Engineer: The target is a DUF2019 domain-containing protein from Afipia: MSRRIELETASVEDLVALFADIAVKQNAALENIRSSEYNRLYGEMEEVAAQLKSREGDQRRALLPLYTHPNPTVRFKAAIATLALAPREARDVLQLIKDRKEYPIAMNASQMLRAVDEGRYIPT

The starting antibody Fv, numbered sequentially along each chain, is: VH: EVQLVESGGGLVQPGGSLRLSCAASGFDLSYYLMHWVRQAPGKGLEWVASIFSDLDITYYADSVKGRFTISADTSKNTAYLQMNSLRAEDTAVYYCARSTFLPGYPFGRGFDYWGQGTLVTVSS VL: DIQMTQSPSSLSASVGDRVTITCRASQSIGSELAWYQQKPGKAPKLLIYSASTLQSGVPSRFSGSRSGTDFTLTISSLQPEDFATYYCQQDVILLGTYTFGQGTKVEIK

This is the structural model for those sequences.
Amino acid sequence: MSRRIELETASVEDLVALFADIAVKQNAALENIRSSEYNRLYGEMEEVAAQLKSREGDQRRALLPLYTHPNPTVRFKAAIATLALAPREARDVLQLIKDRKEYPIAMNASQMLRAVDEGRYIPT
Amino acid sequence: EVQLVESGGGLVQPGGSLRLSCAASGFDLSYYLMHWVRQAPGKGLEWVASIFSDLDITYYADSVKGRFTISADTSKNTAYLQMNSLRAEDTAVYYCARSTFLPGYPFGRGFDYWGQGTLVTVSS
Amino acid sequence: DIQMTQSPSSLSASVGDRVTITCRASQSIGSELAWYQQKPGKAPKLLIYSASTLQSGVPSRFSGSRSGTDFTLTISSLQPEDFATYYCQQDVILLGTYTFGQGTKVEIK
């Protein structure tokens, strides 16, 4: 409850910074094989993305500058969150993660691109 | 409807070669980890090799490095195990298996589908 | 590189017994461990992944747990169809290996 109230009052700029911070922590959880922590952070990121989406004009568009972040998990999560808004650009980010062989997230990028192409994942 | 069918097992002399096939149906193997797992008569399971063919990533157990090569032909939806310099201790039933992970979740979900196995006997 | 040490190698139990099988990883693998059941002449069947998540279609009498690098498979009330060999397996994608334990044969008394 209090997290949602805090998110509702946060600026778009603060939500983008929080999104990036969560993704950096997810990358650290991956590197340390801490799947429970990764799962918790996954839920937190979904709440931030939902808050951005609910803002007028769908403020997930403010995540697009994260496409060039040095951390591949940040780039991956930003791309996933913006597939509906910038499908070509988001797909290019996922493809570059694959091309650079940024393991293990490159495997997830491969599977996401396939899921979108097959209609198993429909970005909203 | 997911099916894996191994073939190519048989009797071979020490030092010989054999190629196993794993024909996949019901899914596109390019976007899954595909595995070979062997089981010597009366013994436990031993992982042998893995491939994620969309990214050309291969992994091998130390016991087979330099002798075995895993590959895939995506146009035939088939994985292969090329076994060279065979030894008596390579005698086993060879299983093909797959594993997957959810998009955006880079942790494994076990080997959910297995073939029936194909017997390789290395004996003079 | 990663060794999975499974114990016991075999056990005898009666229908209705609680059965516990343990598996120890030689290094930290988080919760990236799967359990399999194998009956003679058959391919292994996935029971549990991510240490404690039950695979679809697997009876609820099967459960898994983790304490550090020690993992446990429990069958709360052994059934006749549960006489089989059980294997643990580390499933850490980051490491690129998929090592199995040596197996535990569960026999009816």

All structures and outcomes here are model predictions, untested by experiment.

Would heavy Y31Q with light S31H hurt the binder's grip?

Analyst: No, predicted binding holds steady, so the starting design remains our reference. Heavy Gln31 keeps the tyrosine's contacts with target Gln111 and Arg114 and adds a hydrogen bond to Ser110. Light His31 hydrogen-bonds to target Ser35 and Ser36, where serine only grazes Ser35. The extra bonds bring no clear benefit.

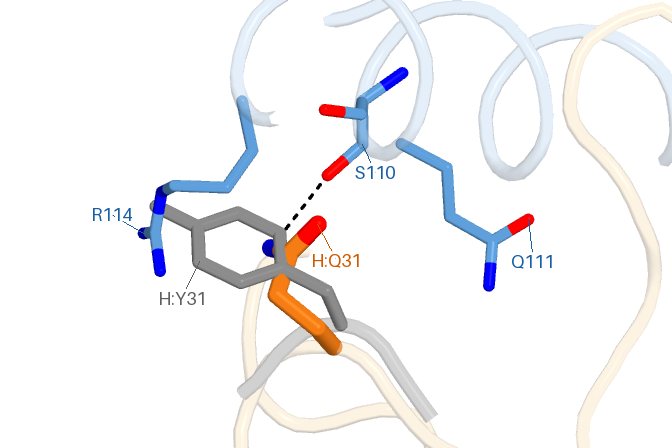
Heavy Y31Q beside target Ser110, Gln111 and Arg114, with the old side chain gray, the new one orange and target residues blue. In every panel, a dashed line is a polar contact in that particular model; the text follows the consensus of the predictions, so the two can differ.

Engineer: Sort heavy P106L with light G30Y: stronger, weaker or unchanged?

Analyst: Much weaker, as modelled. Heavy Pro106 rests against target Leu30 and Tyr38; leucine trades Tyr38 for Asn108, and neighboring heavy Tyr105 loses target Tyr38 and Asn39. Light Tyr30 reaches target Arg34, Ser35 and Ser36, unlike glycine, but that apparently cannot offset a disturbed CDR-H3 loop.

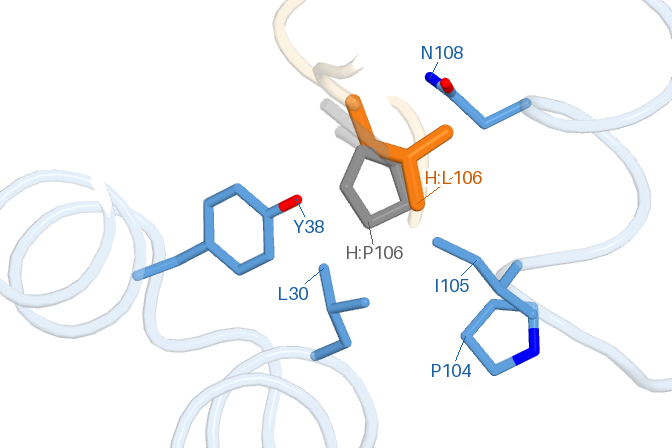
Heavy P106L among target Leu30, Tyr38 and Asn108.

Engineer: Does heavy F101S with light S31D outperform the reference?

Analyst: Yes, it is predicted to, and it becomes the reference. In CDR-H3, heavy Phe101 lies against target Met107, Asn108 and Gln111, whereas serine hydrogen-bonds to the latter two. A small hydroxyl plausibly suits those amides better. Light Asp31 only skims target Ser35 and Ser36, though neither mutation can be credited alone.

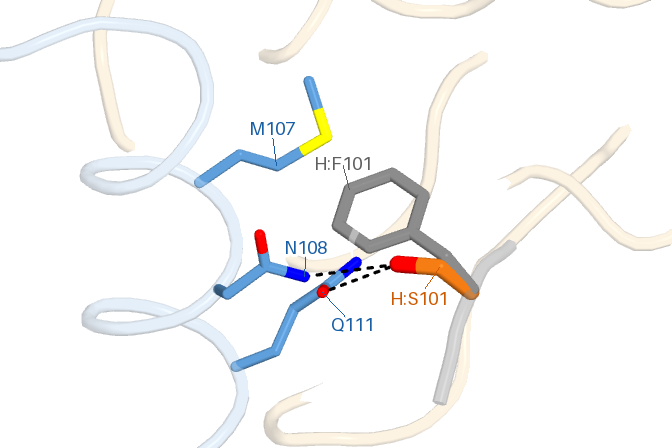
Heavy F101S with target Met107, Asn108 and Gln111.

Engineer: Would heavy P106F with light L94V make the binder better?

Analyst: Probably not; the prediction is far worse. Heavy Phe106 retains proline's partners and adds target Pro104, Ile105 and Asn108. In CDR-L3, light Val94 gives up leucine's packing against target Glu31 and Pro104. The larger ring makes more contacts, but perhaps at the cost of a loop shape that proline supports.

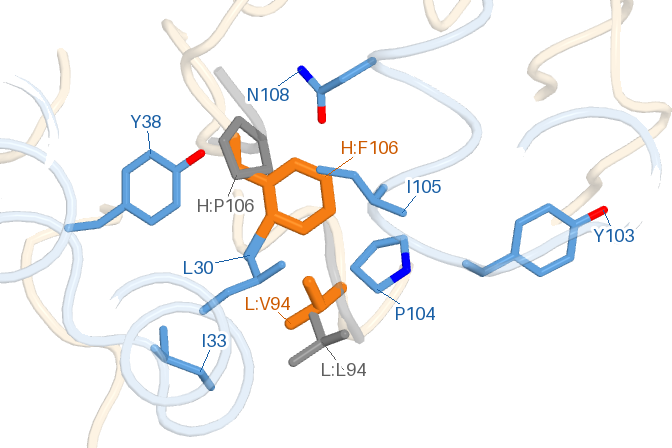
Heavy P106F and light L94V near target Leu30, Tyr38 and Pro104.

Engineer: Would heavy Y105G with heavy P106F loosen the grip?

Analyst: Yes, predicted binding weakens greatly. Phe106 makes the same extra contacts, while Gly105 keeps only the backbone hydrogen bond to target Asn108. Tyrosine's packing against target Tyr38 and Asn39 disappears, as does its bond to Asn39. Adding glycine while removing proline may also leave the loop too flexible.

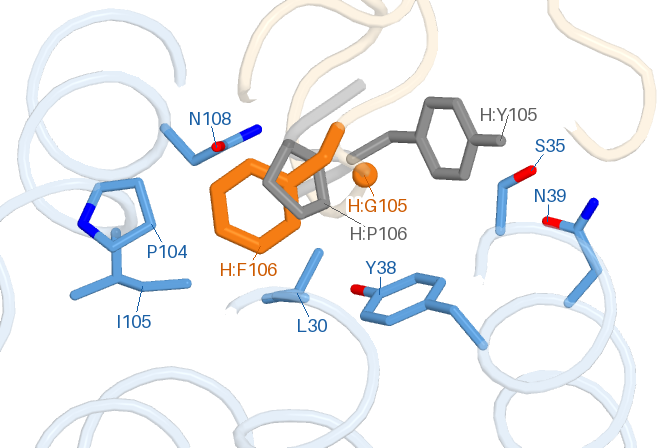
Heavy Y105G and P106F near target Tyr38, Asn39 and Asn108.

Engineer: Is heavy I57Y with light L94V stronger, weaker or no different?

Analyst: Stronger in the prediction, so both mutations join the reference. In CDR-H2, heavy Ile57 touches target Tyr103; tyrosine also covers Lys101 and Met107 and hydrogen-bonds to the Lys101 and Tyr103 backbones. Light Val94 now exchanges target Glu31 for the more hydrophobic Ile33, keeps Pro104 and bonds through its backbone to Tyr103. Its presence here suggests that P106F drives the loss in their earlier pairing.

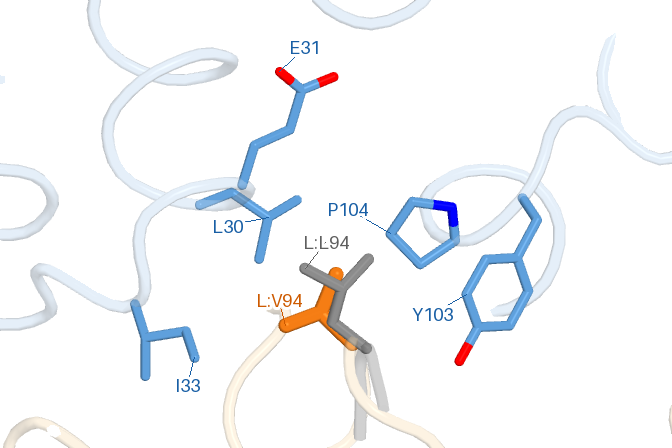
Light L94V with target Glu31, Ile33, Tyr103 and Pro104.

Engineer: Does heavy G104E with heavy Y105G beat the reference?

Analyst: No, it is expected to bind far worse. Glu104 turns glycine's faint contacts into a backbone hydrogen bond with target Tyr38, but gains no salt bridge for its charge. Removing Tyr105 again sacrifices packing against target Tyr38 and Asn39, and heavy Pro106 loses Tyr38 too.

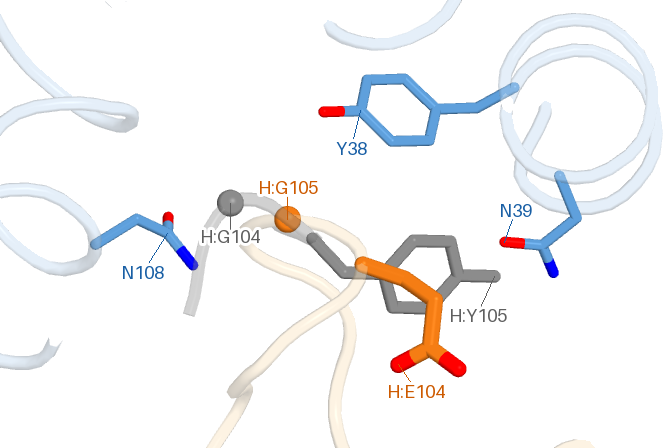
Heavy G104E and Y105G near target Tyr38, Asn39 and Asn108, with the old binder overlaid on the new pose.

Engineer: Would heavy Y57E with heavy Y105A be an improvement?

Analyst: Probably not; it looks worse in the model. Glu57 keeps only its packing against target Tyr103, losing tyrosine's hydrogen bonds and its reach to Lys101 and Met107. Ala105 still meets target Tyr38 and Asn108 but loses Asn39. Either missing ring could account for the decline.

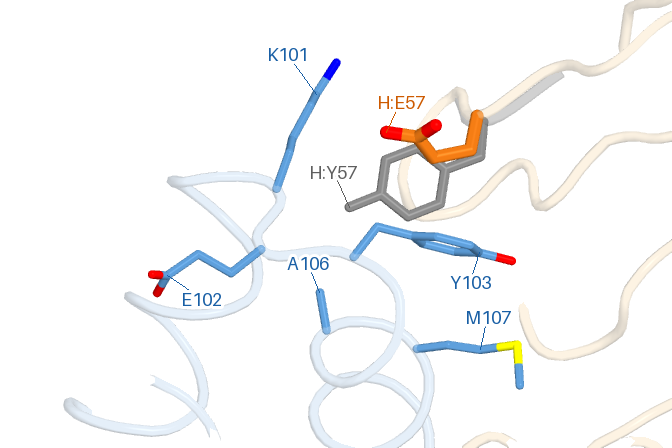
Heavy Y57E beside target Lys101, Tyr103 and Met107.

Engineer: Would heavy D54P with heavy S101R hurt binding?

Analyst: Yes, the predicted loss is large. In CDR-H2, Asp54 forms a salt bridge with target Lys98 and a hydrogen bond with Ser110, and proline supplies neither. Arg101 preserves serine's bonds to target Asn108 and Gln111. That points toward the lost aspartate, although arginine's bulk and charge may contribute.

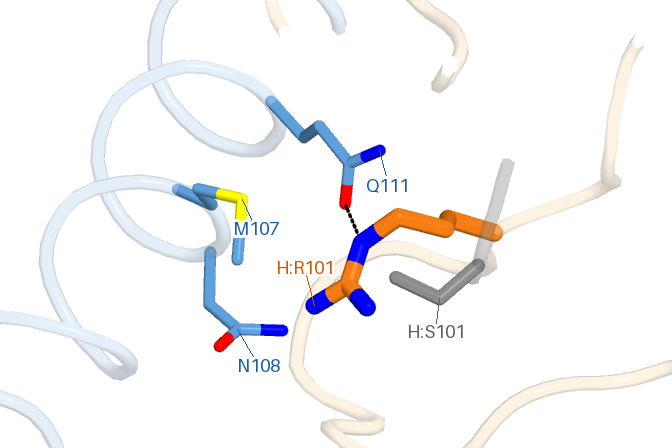
Heavy S101R with target Met107, Asn108 and Gln111.

Engineer: Where does heavy D54Q with heavy P106G fall: stronger, weaker or unchanged?

Analyst: Far weaker, by prediction. The model finds no reliable placement for this mutant, so its contacts are unknown. It lacks both the charge that pairs with target Lys98 and the rigid ring that meets Leu30 and Tyr38, and either could matter.

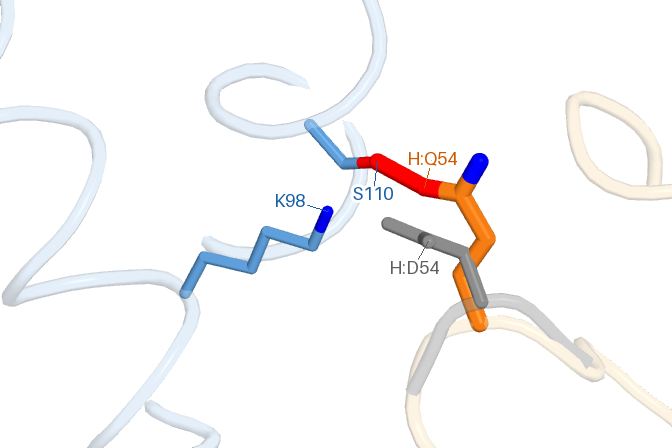
Heavy D54Q shown with target Lys98 and Ser110.

Engineer: Does heavy D28K with heavy Y31S outperform the reference?

Analyst: No, they are predicted to perform alike, and the reference stays. In CDR-H1, Lys28 replaces a salt bridge to target Arg114 with a nearby like charge. However, Ser31 hydrogen-bonds to that arginine, as does heavy Ser30, while Tyr31's backbone bond to target Gln111 goes. Either the new bonds compensate or the bridge matters little.

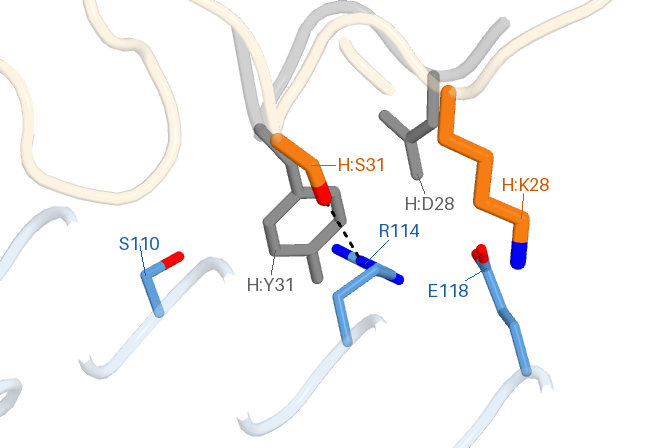
Heavy D28K and Y31S near target Ser110, Arg114 and Glu118.

Engineer: Would heavy L102P with heavy P106Q make a better binder?

Analyst: Probably not; computed binding is much worse. Position 102 has little contact with either side chain. Gln106 keeps target Leu30 and Tyr38, adding Ile105 and a hydrogen bond to Tyr38, while heavy Ser101 loses its bond to target Gln111. These contacts hardly explain such a drop; relocating a proline may distort the loop.

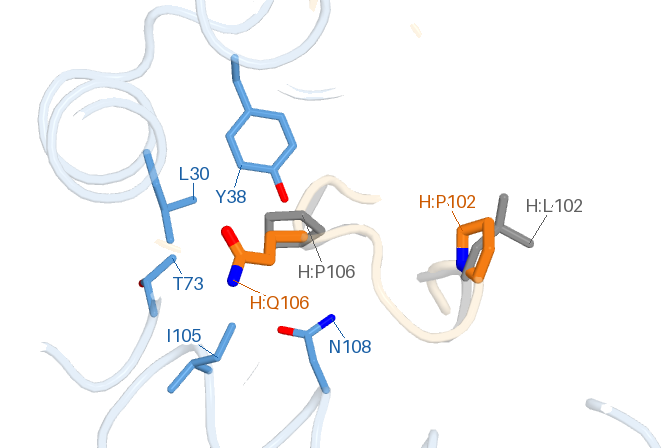
Heavy L102P and P106Q among target Leu30, Tyr38, Ile105 and Asn108.

Engineer: Would heavy D28I with heavy P103H weaken the hold?

Analyst: Yes, sharply, according to the prediction. Ile28 loses the bridge to target Arg114. Pro103 sits against target Met112 and Ala115, while histidine contacts Met112 and Gln111, with a backbone bond to the latter. Since the D28K mutant tolerates losing that bridge, the proline replacement is the likelier cause.

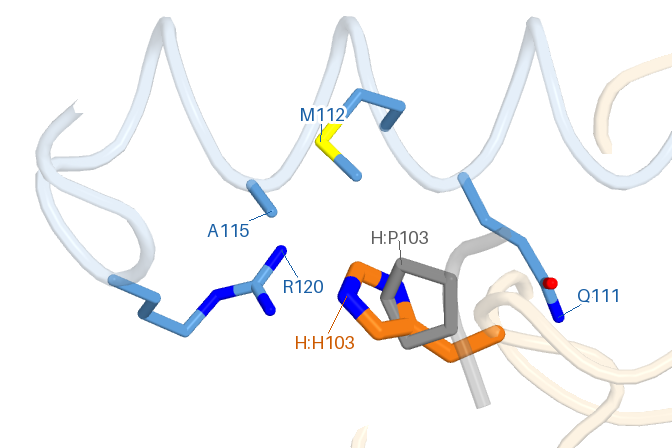
Heavy P103H beside target Gln111, Met112 and Ala115.

Engineer: Sort heavy G104Y with heavy F107W: stronger, weaker or no change?

Analyst: Stronger, as modelled, making this mutant the reference. Where Gly104 only brushes the surface, tyrosine settles against target Tyr42, Met112 and Tyr121. Trp107 keeps phenylalanine's contacts with target Leu30, Ser35 and Tyr38 and extends to Ile33 and Arg34. Both rings plausibly fill unused space, though their contributions cannot be separated.

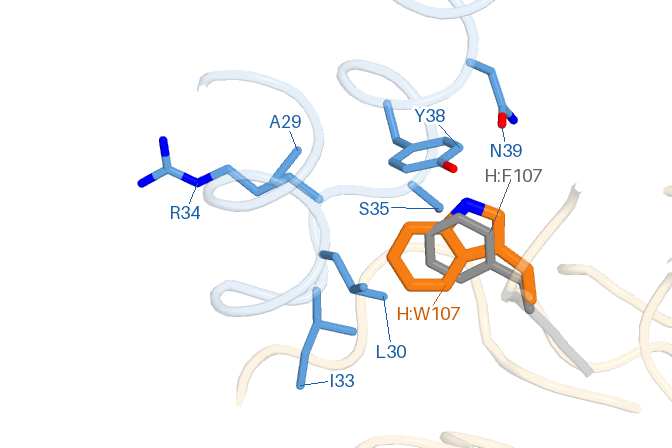
Heavy F107W with target Leu30, Ile33, Arg34, Ser35 and Tyr38.

Engineer: Does light I29L with light D31N bind better than the reference?

Analyst: No, predicted binding is similar, so neither is kept. In CDR-L1, Leu29 grazes target Ile33 just as isoleucine does. In the current reference, light Asp31 hydrogen-bonds to target Ser35 and Ser36, and asparagine does likewise, suggesting that the charge is dispensable.

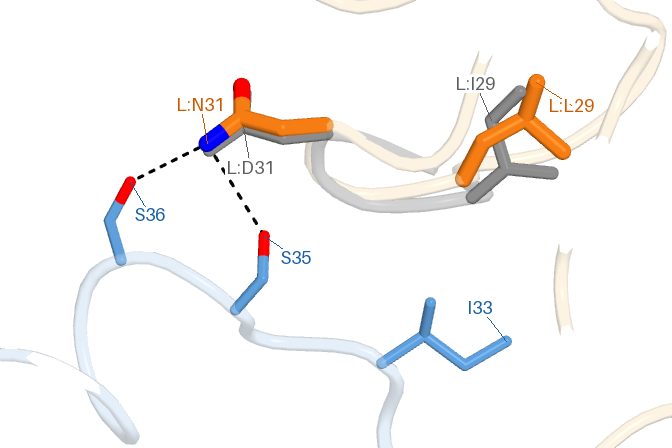
Light I29L and D31N near target Ile33, Ser35 and Ser36.

Engineer: Would heavy Y104F with light V94W improve the binder?

Analyst: Probably not; the prediction is worse. Heavy Phe104 keeps tyrosine's partners and adds target Ile80. Light Trp94 packs more widely, across target Leu30, Ile33, Tyr103 and Pro104, but loses valine's backbone bond to Tyr103. Heavy Tyr105 also loses its bond to target Asn39, so the added packing may not repay the lost polar contacts.

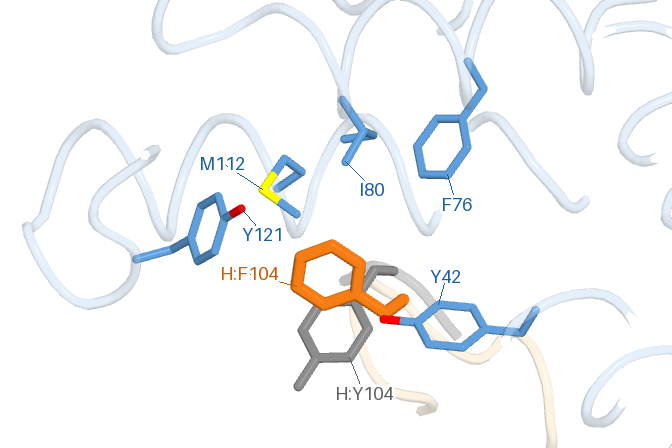
Heavy Y104F among target Tyr42, Ile80, Met112 and Tyr121.

Engineer: Which design is best overall?

Analyst: The one carrying heavy I57Y, F101S, G104Y and F107W with light S31D and L94V, predicted to bind far better than the start: VH: EVQLVESGGGLVQPGGSLRLSCAASGFDLSYYLMHWVRQAPGKGLEWVASIFSDLDYTYYADSVKGRFTISADTSKNTAYLQMNSLRAEDTAVYYCARSTSLPYYPWGRGFDYWGQGTLVTVSS VL: DIQMTQSPSSLSASVGDRVTITCRASQSIGDELAWYQQKPGKAPKLLIYSASTLQSGVPSRFSGSRSGTDFTLTISSLQPEDFATYYCQQDVIVLGTYTFGQGTKVEIK

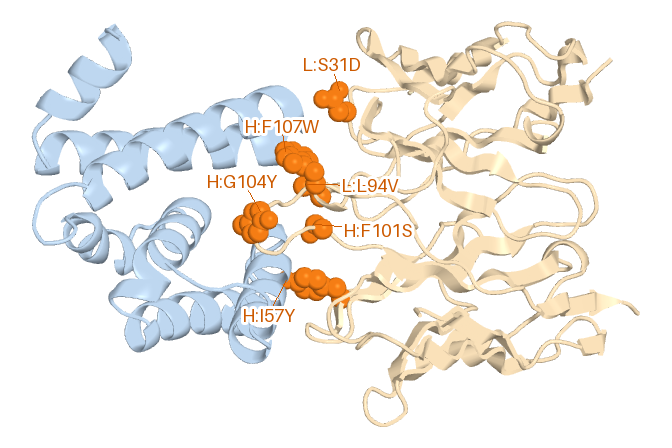
The whole final complex, with the target pale blue, the binder pale orange and side chains that differ from the start as orange spheres.

Engineer: What does this target want from a binder?

Analyst: The predictions favor a CDR-H3 that combines rigid prolines with large aromatics: heavy Tyr104 against target Tyr42, Met112 and Tyr121, heavy Tyr105 at target Asn39, and heavy Pro106 and Trp107 over target Leu30 and Tyr38. They also favor small, polar heavy Ser101 between target Asn108 and Gln111, acidic heavy Asp54 opposite target Lys98, and aromatic heavy Tyr57 beside target Tyr103. On the light chain, compact Val94 fits, as does a hydrogen-bonding residue at 31.

Because the mutations come in pairs, these assignments are inferences. The clearest warning is against replacing heavy Pro106, since every such mutant is predicted to bind far worse, even with added contacts. The predictions also discourage shrinking heavy Tyr105 or giving up heavy Asp54 or Pro103.